Substitutions in a minibinder against an Imm1 family immunity protein

The target is an Imm1 family immunity protein from an unclassified Amycolatopsis.

Target sequence: MTLIAYGPTFQNGEEGGFNHELTTEDDVRQLVDLLARDGVFTATVEAEHGVVDAHVQDGYGYLLYNGEEMIAAYTNGDPASPEVTDSETGFPAGSGIPLGQFTDALLELLKTGRLPQVVPWNGTQMIVTD

Starting binder sequence: MTLTVLSYDTEYVQDPDDPNIWTRIDTYTGRDADGNRWAYRREQEVRVNDDGEPYRSRLIAETLRLIGR

Computed backbone of the complex, before any changes:
């Protein structure tokens, strides 16, 4: 399965961005390392059945999922995790998760292309009828 | 809230003034347990480089709106 991850950067006083095709577990781990760097903000991660906004700040990972299973879904994370307001995607206080769980969610997204079930979510649940 | 999906669509619309700016539009319609119909719309500005690859996005609008029964 292939994910496309892209997002803005602001490094050395200059605006920029990145675009990475993720096909392996190592690609996901490299994305997590990238998101943790200064001047790297929220990534859009496009998957087969949904889109994830992914952000690392203050030692937490933040996820917003919109897809076939749920819309406007933030992780239900550590109550101590701060609100993210300085990215183009905001994340509410209490939605941040440990980076290990953040990584596991992205690895599941790579495998299934769907809402990762390894982390808890809070959002509008969608049921697809056939 | 739980919605049963009635339709889902994704559309990319190029900005008329800047060919490197696109809007990604995701739209859902769904029905809740009480039979009410809802529309969810998410708009993202997507910037592409000269090779046509996206490198930046931001959420510009998100609405969840009751549209009928």

All structures and binding effects described here are computational predictions, not measurements.

The first mutant changes the starting binder from A to E at position 33 and Y to A at position 40. Loop residue A33 has no stable target contact, while Y40 hydrogen-bonds to target N66 and lies against I71. The mutant is predicted to be better able to bind and becomes the template, the design on which further substitutions are made. The binder shifts, A40 meets target M126, and E33 stays off the interface. The smaller side chain may allow a better fit, though neither substitution is tested alone.

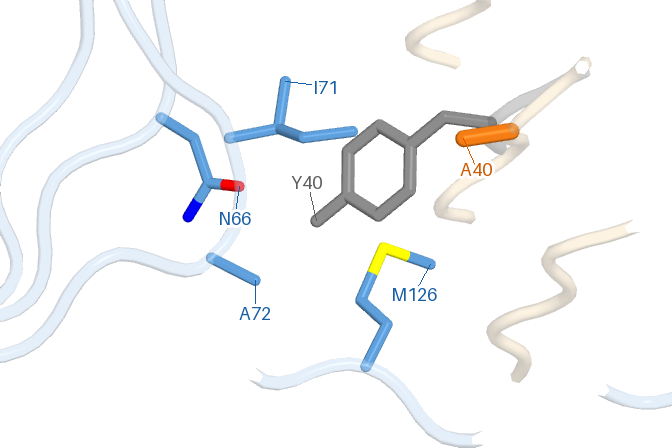
Y to A at position 40 (old side chain gray, new orange), with target N66, I71, A72 and M126 in blue. Here and below, any dashes link polar atoms that lie close in one sampled model; the text counts only contacts that most of the models share.

The next mutant combines L to K at position 3, R to K at 42 and E to L at 53. L3 contacts target I71 and T124, R42 hydrogen-bonds to target N66, and E53 grazes target N19. Against the template, its predicted hold is far looser. No reliable bound arrangement emerges, so the cause is unresolved.

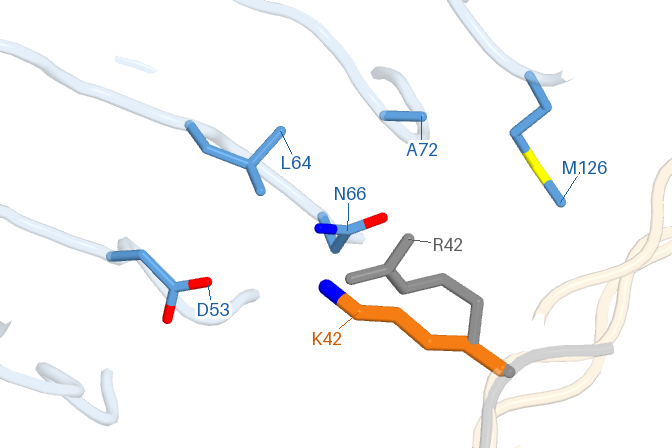
R to K at position 42, overlaid on the template's pose, near target D53, N66 and M126.

T to R at position 10 replaces a first-strand residue with no lasting target contact. The mutant is predicted to be affinity-lowering. R10 only brushes target V51, perhaps too little to offset contacts lost elsewhere with target G17 and T129.

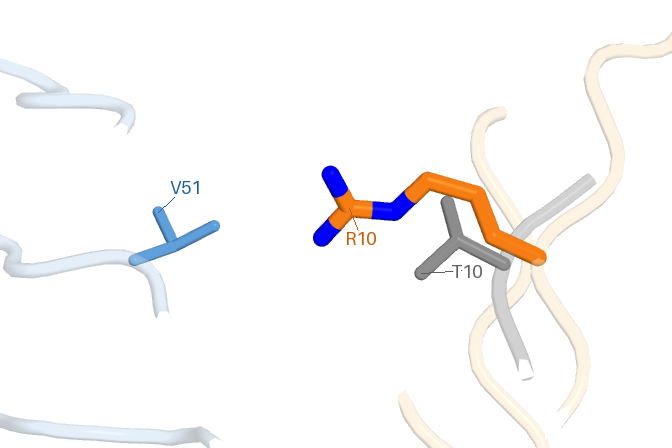
T to R at position 10, beside target V51.

Y to L at position 8 removes a ring resting against target G67 and E68. Its computed effect is to weaken binding. L8 touches the same residues, so the contacts do not explain the loss.

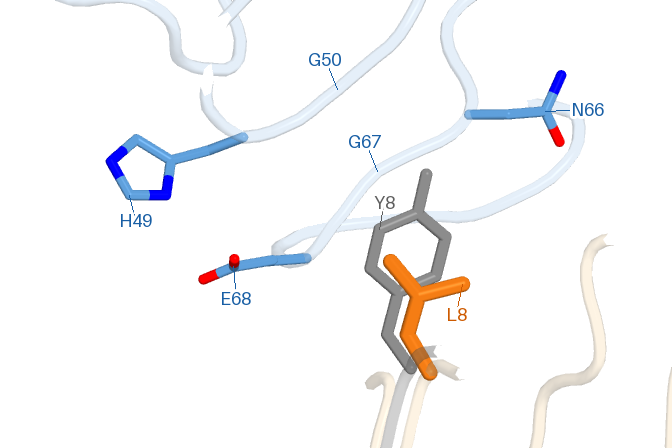
Y to L at position 8, near target G67 and E68.

V to I at position 5 is paired with T to R at position 10. V5 sits against target E68 and M70, while T10 has no steady partner. Predicted binding strength grows greatly, and this mutant becomes the template. I5 lightly touches target E68, E69 and M70, and R10 rests on target V51. Binder R24 and Y28 gain hydrogen bonds to target Y6 and the G67 backbone, respectively. Because R10 alone is unfavorable, I5 appears decisive, possibly by reseating the sheet together with R10.

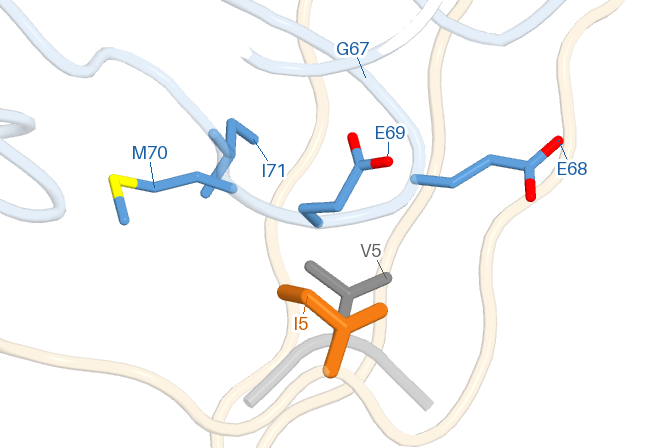
V to I at position 5, alongside target G67 through I71.

I to Y at position 5 and V to N at position 46 alter light contacts with the target's E68 to M70 loop and Y6, respectively. The mutant is expected to be much less able to bind. It docks differently, with Y5 at target H49 and E68 and N46 at target E88. The ring may be too bulky for the earlier fit, but N46 could also be responsible.

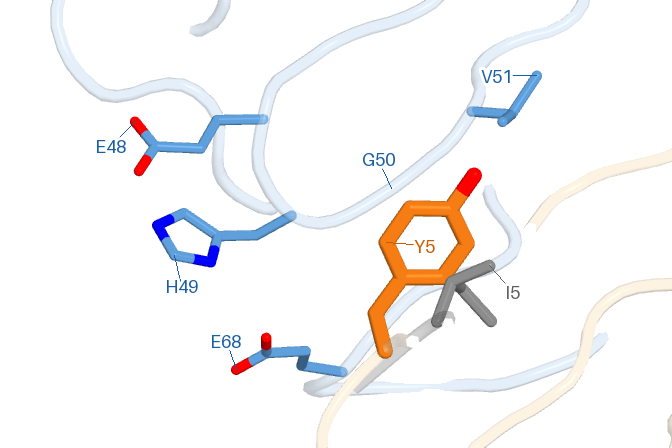
I to Y at position 5, with the old binder overlaid on the new pose, near target H49 and E68.

L to I at position 64 changes a fourth-strand residue that contacts target M126 and V128 and pairs with the backbone of target T129. The modelled hold is far looser than the template's, and the binder cannot be placed with confidence. Isoleucine branches nearer the backbone, which may disturb this strand pairing.

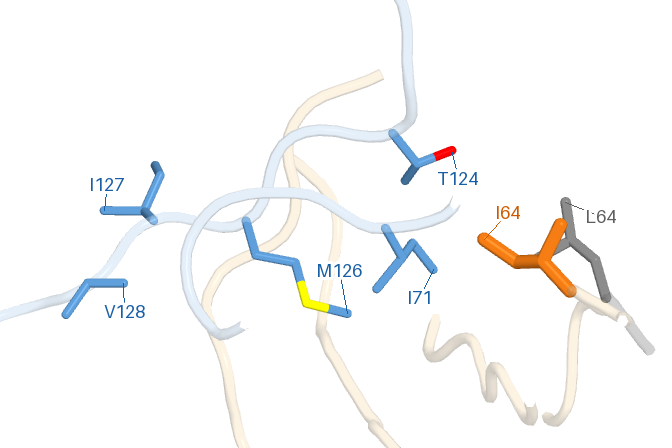
L to I at position 64, near target M126, I127 and V128.

D to L at position 26 replaces a second-strand carboxylate lacking a stable target partner. The mutant is computed to be affinity-enhancing and becomes the template. L26 lies against target N66, and binder R10 now hydrogen-bonds to the backbone of target A47, E48 and G50. Leucine probably adds packing while avoiding the cost of burying a charge.

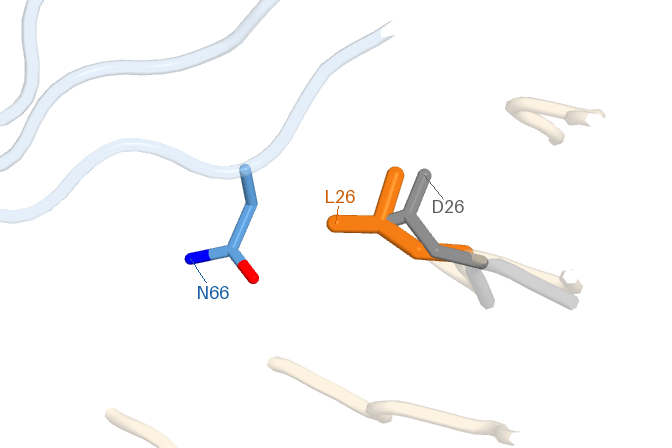
D to L at position 26, beside target N66.

R to K at position 58 shortens a side chain touching target E88. The substitution leaves predicted binding about as it is and is not kept. K58 makes the same contact, suggesting that either long, positive side chain suits this acidic neighbor.

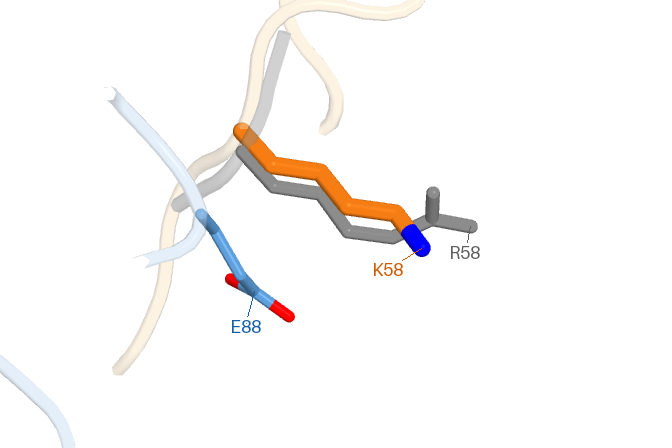
R to K at position 58, beside target E88.

Another mutant carries R to D at position 24, R to W at 56 and T to F at 63. R24 forms a salt bridge with target E46 and contacts Y6 and V51, R56 bridges to target E88, and T63 skims target M126 and T129. Predicted binding strength shrinks sharply, with no dependable pose. Removing the salt bridges and placing an acid near target E46 are plausible causes, but their effects cannot be separated.

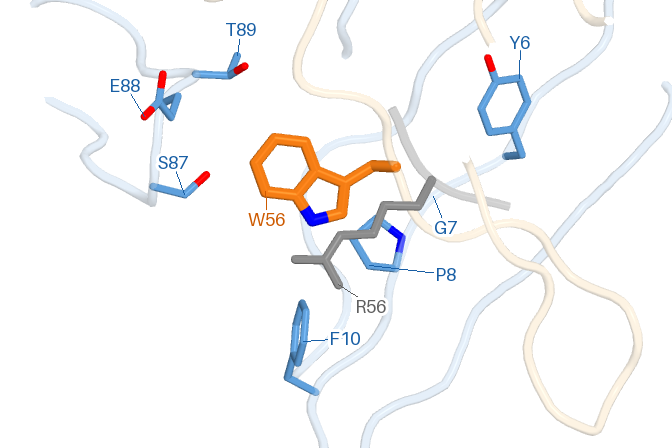
R to W at position 56, near target P8 and E88.

R to K at position 10 replaces the arginine bonded to the backbone of target A47, E48 and G50. The mutant is predicted to be about as able to bind, and the template retains R10. K10 merely grazes target A47, so those hydrogen bonds appear dispensable.

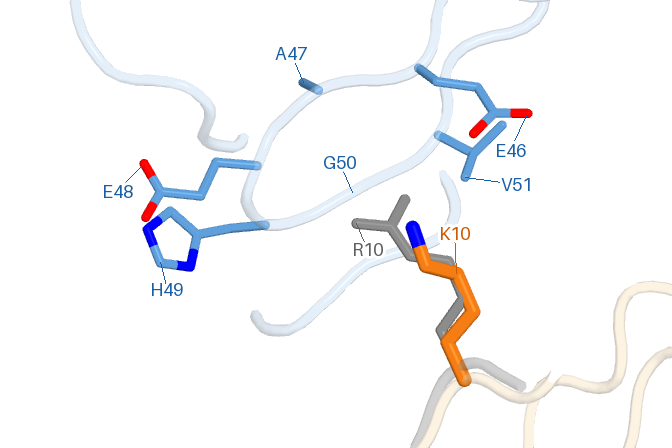
R to K at position 10, alongside target E46 through V51.

L to I at position 3 accompanies Y to V at position 12. L3 rests on target T124, and Y12 hydrogen-bonds to target E46. Relative to the template, the computed hold is looser. I3 keeps only a faint contact, and V12, which has no hydroxyl, loses the bond. Either loss could account for the decline.

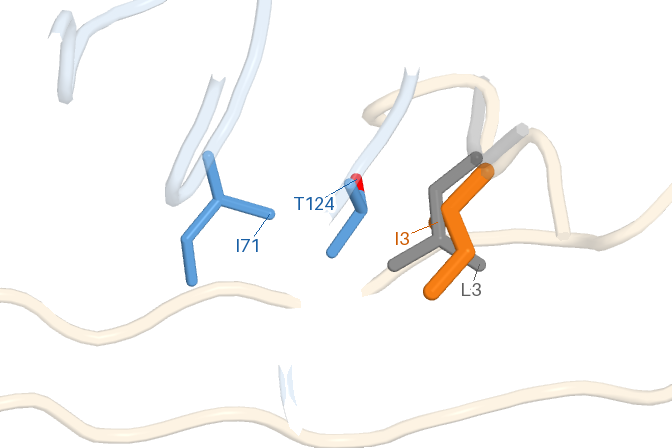
L to I at position 3, near target I71 and T124.

L to E at position 26 joins P to I at 54 and R to Y at 56. L26 touches target N66, loop residue P54 lies on target Y6 and bonds through its backbone to target N19, and R56 pairs with target E88. The mutant is predicted to be strongly affinity-lowering. Its placement is uncertain, and no single substitution can be blamed.

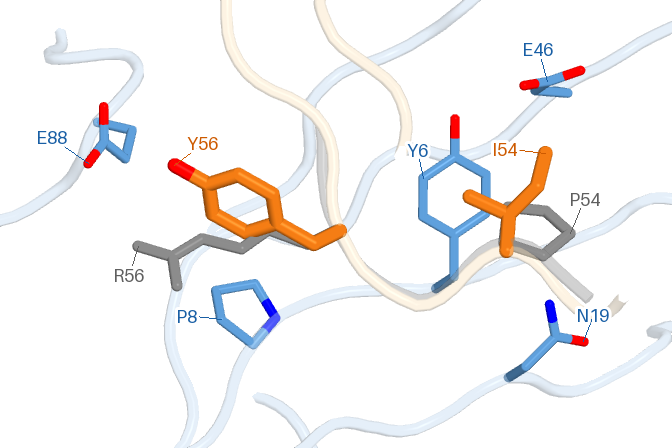
P to I at position 54 and R to Y at 56, near target Y6, N19 and E88.

P to I at position 54 and R to Y at 56 are then made with L26 intact, altering the same contacts with target Y6, N19 and E88. Their modelled effect is to weaken binding greatly, again without a reliable pose. E26 is thus unnecessary for the decline, which may reflect losing proline's rigidity, the salt bridge or both.

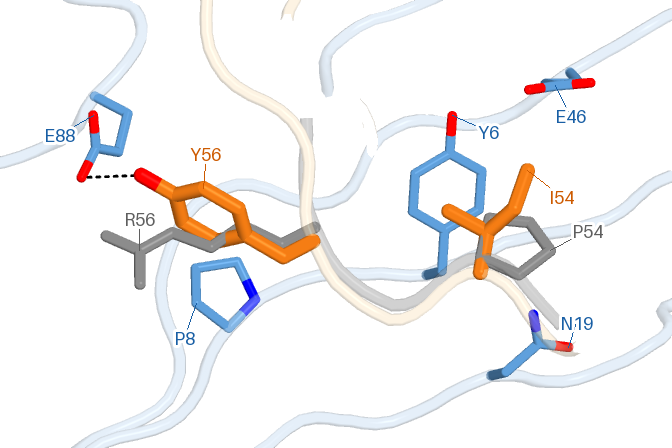
P to I at position 54 and R to Y at 56, with target Y6, P8, N19 and E88.

The next mutant makes G to A at position 30, Q to H at 44 and Y to L at 55. G30 has no regular target contact, Q44 brushes target D53, and Y55 pairs backbones with target G7. Predicted binding strength grows, and the mutant becomes the template. L55 keeps the pairing, A30 and H44 lack stable contacts, and binder I5 settles against target E69 and I71. The benefit may be indirect, as local contacts do not explain it.

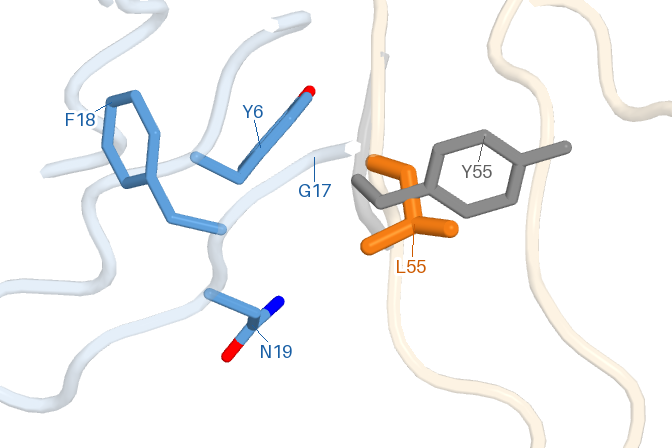
Y to L at position 55, near target Y6, G17, F18 and N19.

T to S at position 63 trims a residue in slight contact with target M126 and T129. The predicted hold is neither appreciably firmer nor looser, and the template stands. S63 lies against target T129, and threonine's methyl group seems to matter little.

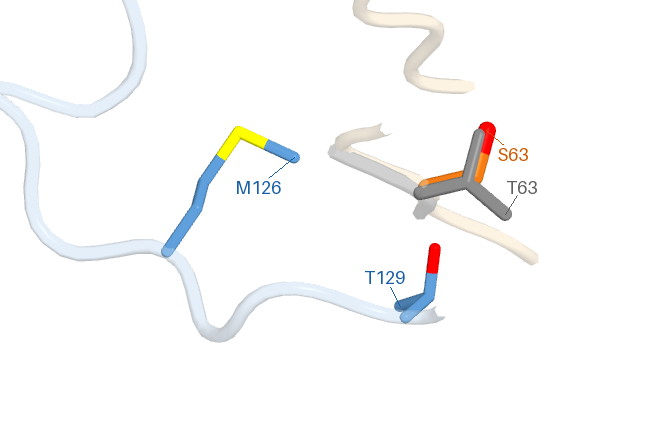
T to S at position 63, near target M126 and T129.

R to A at position 41 is combined with L to F at position 64. R41 grazes target M126, while L64 covers target M126 through V128 and bonds to T129. The mutant is computed to be roughly affinity-preserving and is not carried forward. Both new residues retain these contacts, suggesting that branching matters more than size at position 64, although A41 could mask a cost.

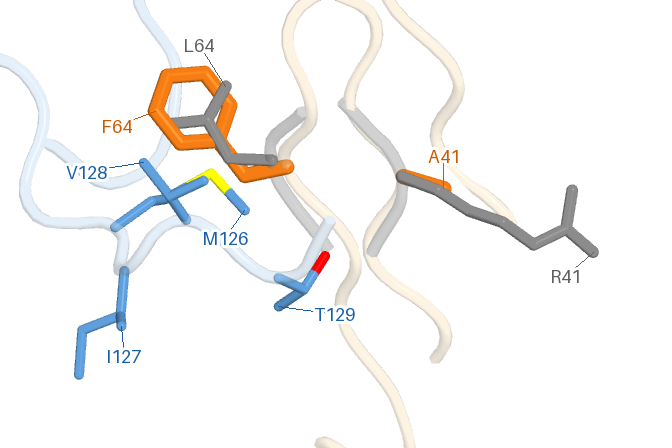
R to A at position 41 and L to F at 64, alongside target M126 through T129.

E to L at position 62 replaces a fourth-strand residue lying against target M126. The expected effect is to weaken binding severely. L62 only skims target I127 and T129, and binder M1 loses its backbone bond to target T124. The extra hydrophobicity apparently cannot compensate for a poorer fit along the target's tail.

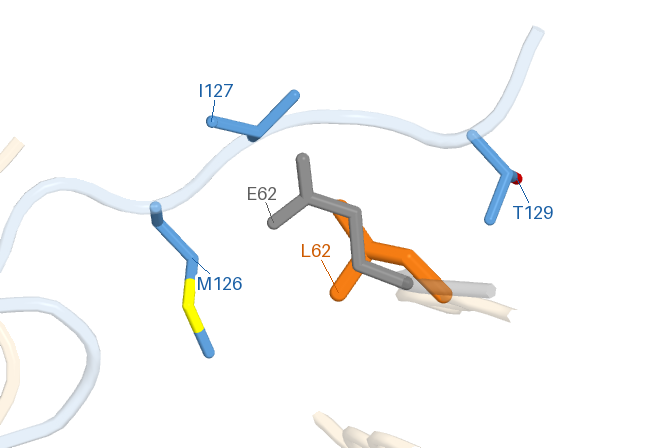
E to L at position 62, near target M126, I127 and T129.

Y to I at position 12 and L to I at position 26 affect the hydrogen bond to target E46 and the packing against target N66. Computed binding strength shrinks markedly. I12 has no stable partner, and I26 only brushes target N66 and I71. Both mutants lacking Y12 fare worse, which suggests a role for it without isolating one.

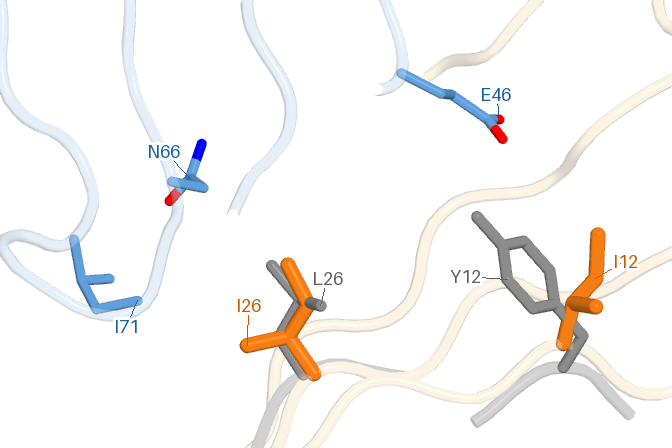
Y to I at position 12 and L to I at 26, near target E46, N66 and I71.

The best design is the last template, which differs from the start by I5, R10, L26, A30, E33, A40, H44 and L55. It is predicted to bind far better than the starting binder, with a confidently modelled interface.

Final binder sequence: MTLTILSYDREYVQDPDDPNIWTRILTYTARDEDGNRWAARREHEVRVNDDGEPLRSRLIAETLRLIGR

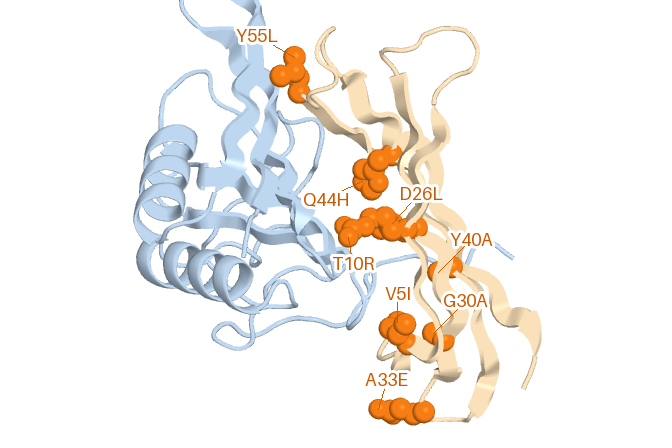
The final complex, with the target pale blue, the binder pale orange and the substituted side chains as orange spheres.

The predictions favor a binder whose sheet fits closely against the target's N66 to I71 segment and C-terminal tail. Isoleucine at binder position 5 and leucine at 26 have the clearest support, along with keeping tyrosine at 8 and glutamate at 62. Position 64 takes leucine, or apparently phenylalanine, against target M126 through V128. A small residue at 40 may also help.

Around this region, the favored designs keep binder Y12 and R24 at target E46, R42 at target N66, P54 at target Y6 and R56 at target E88, though the evidence comes only from combined substitutions. Binder positions 10 and 58 accept arginine or lysine, 63 accepts threonine or serine, and 55 engages through its backbone. The predictions disfavor isoleucine at 64 and leucine at 8 or 62 and, less certainly, a bulky ring at 5 or removal of the arginines facing the target's acidic residues.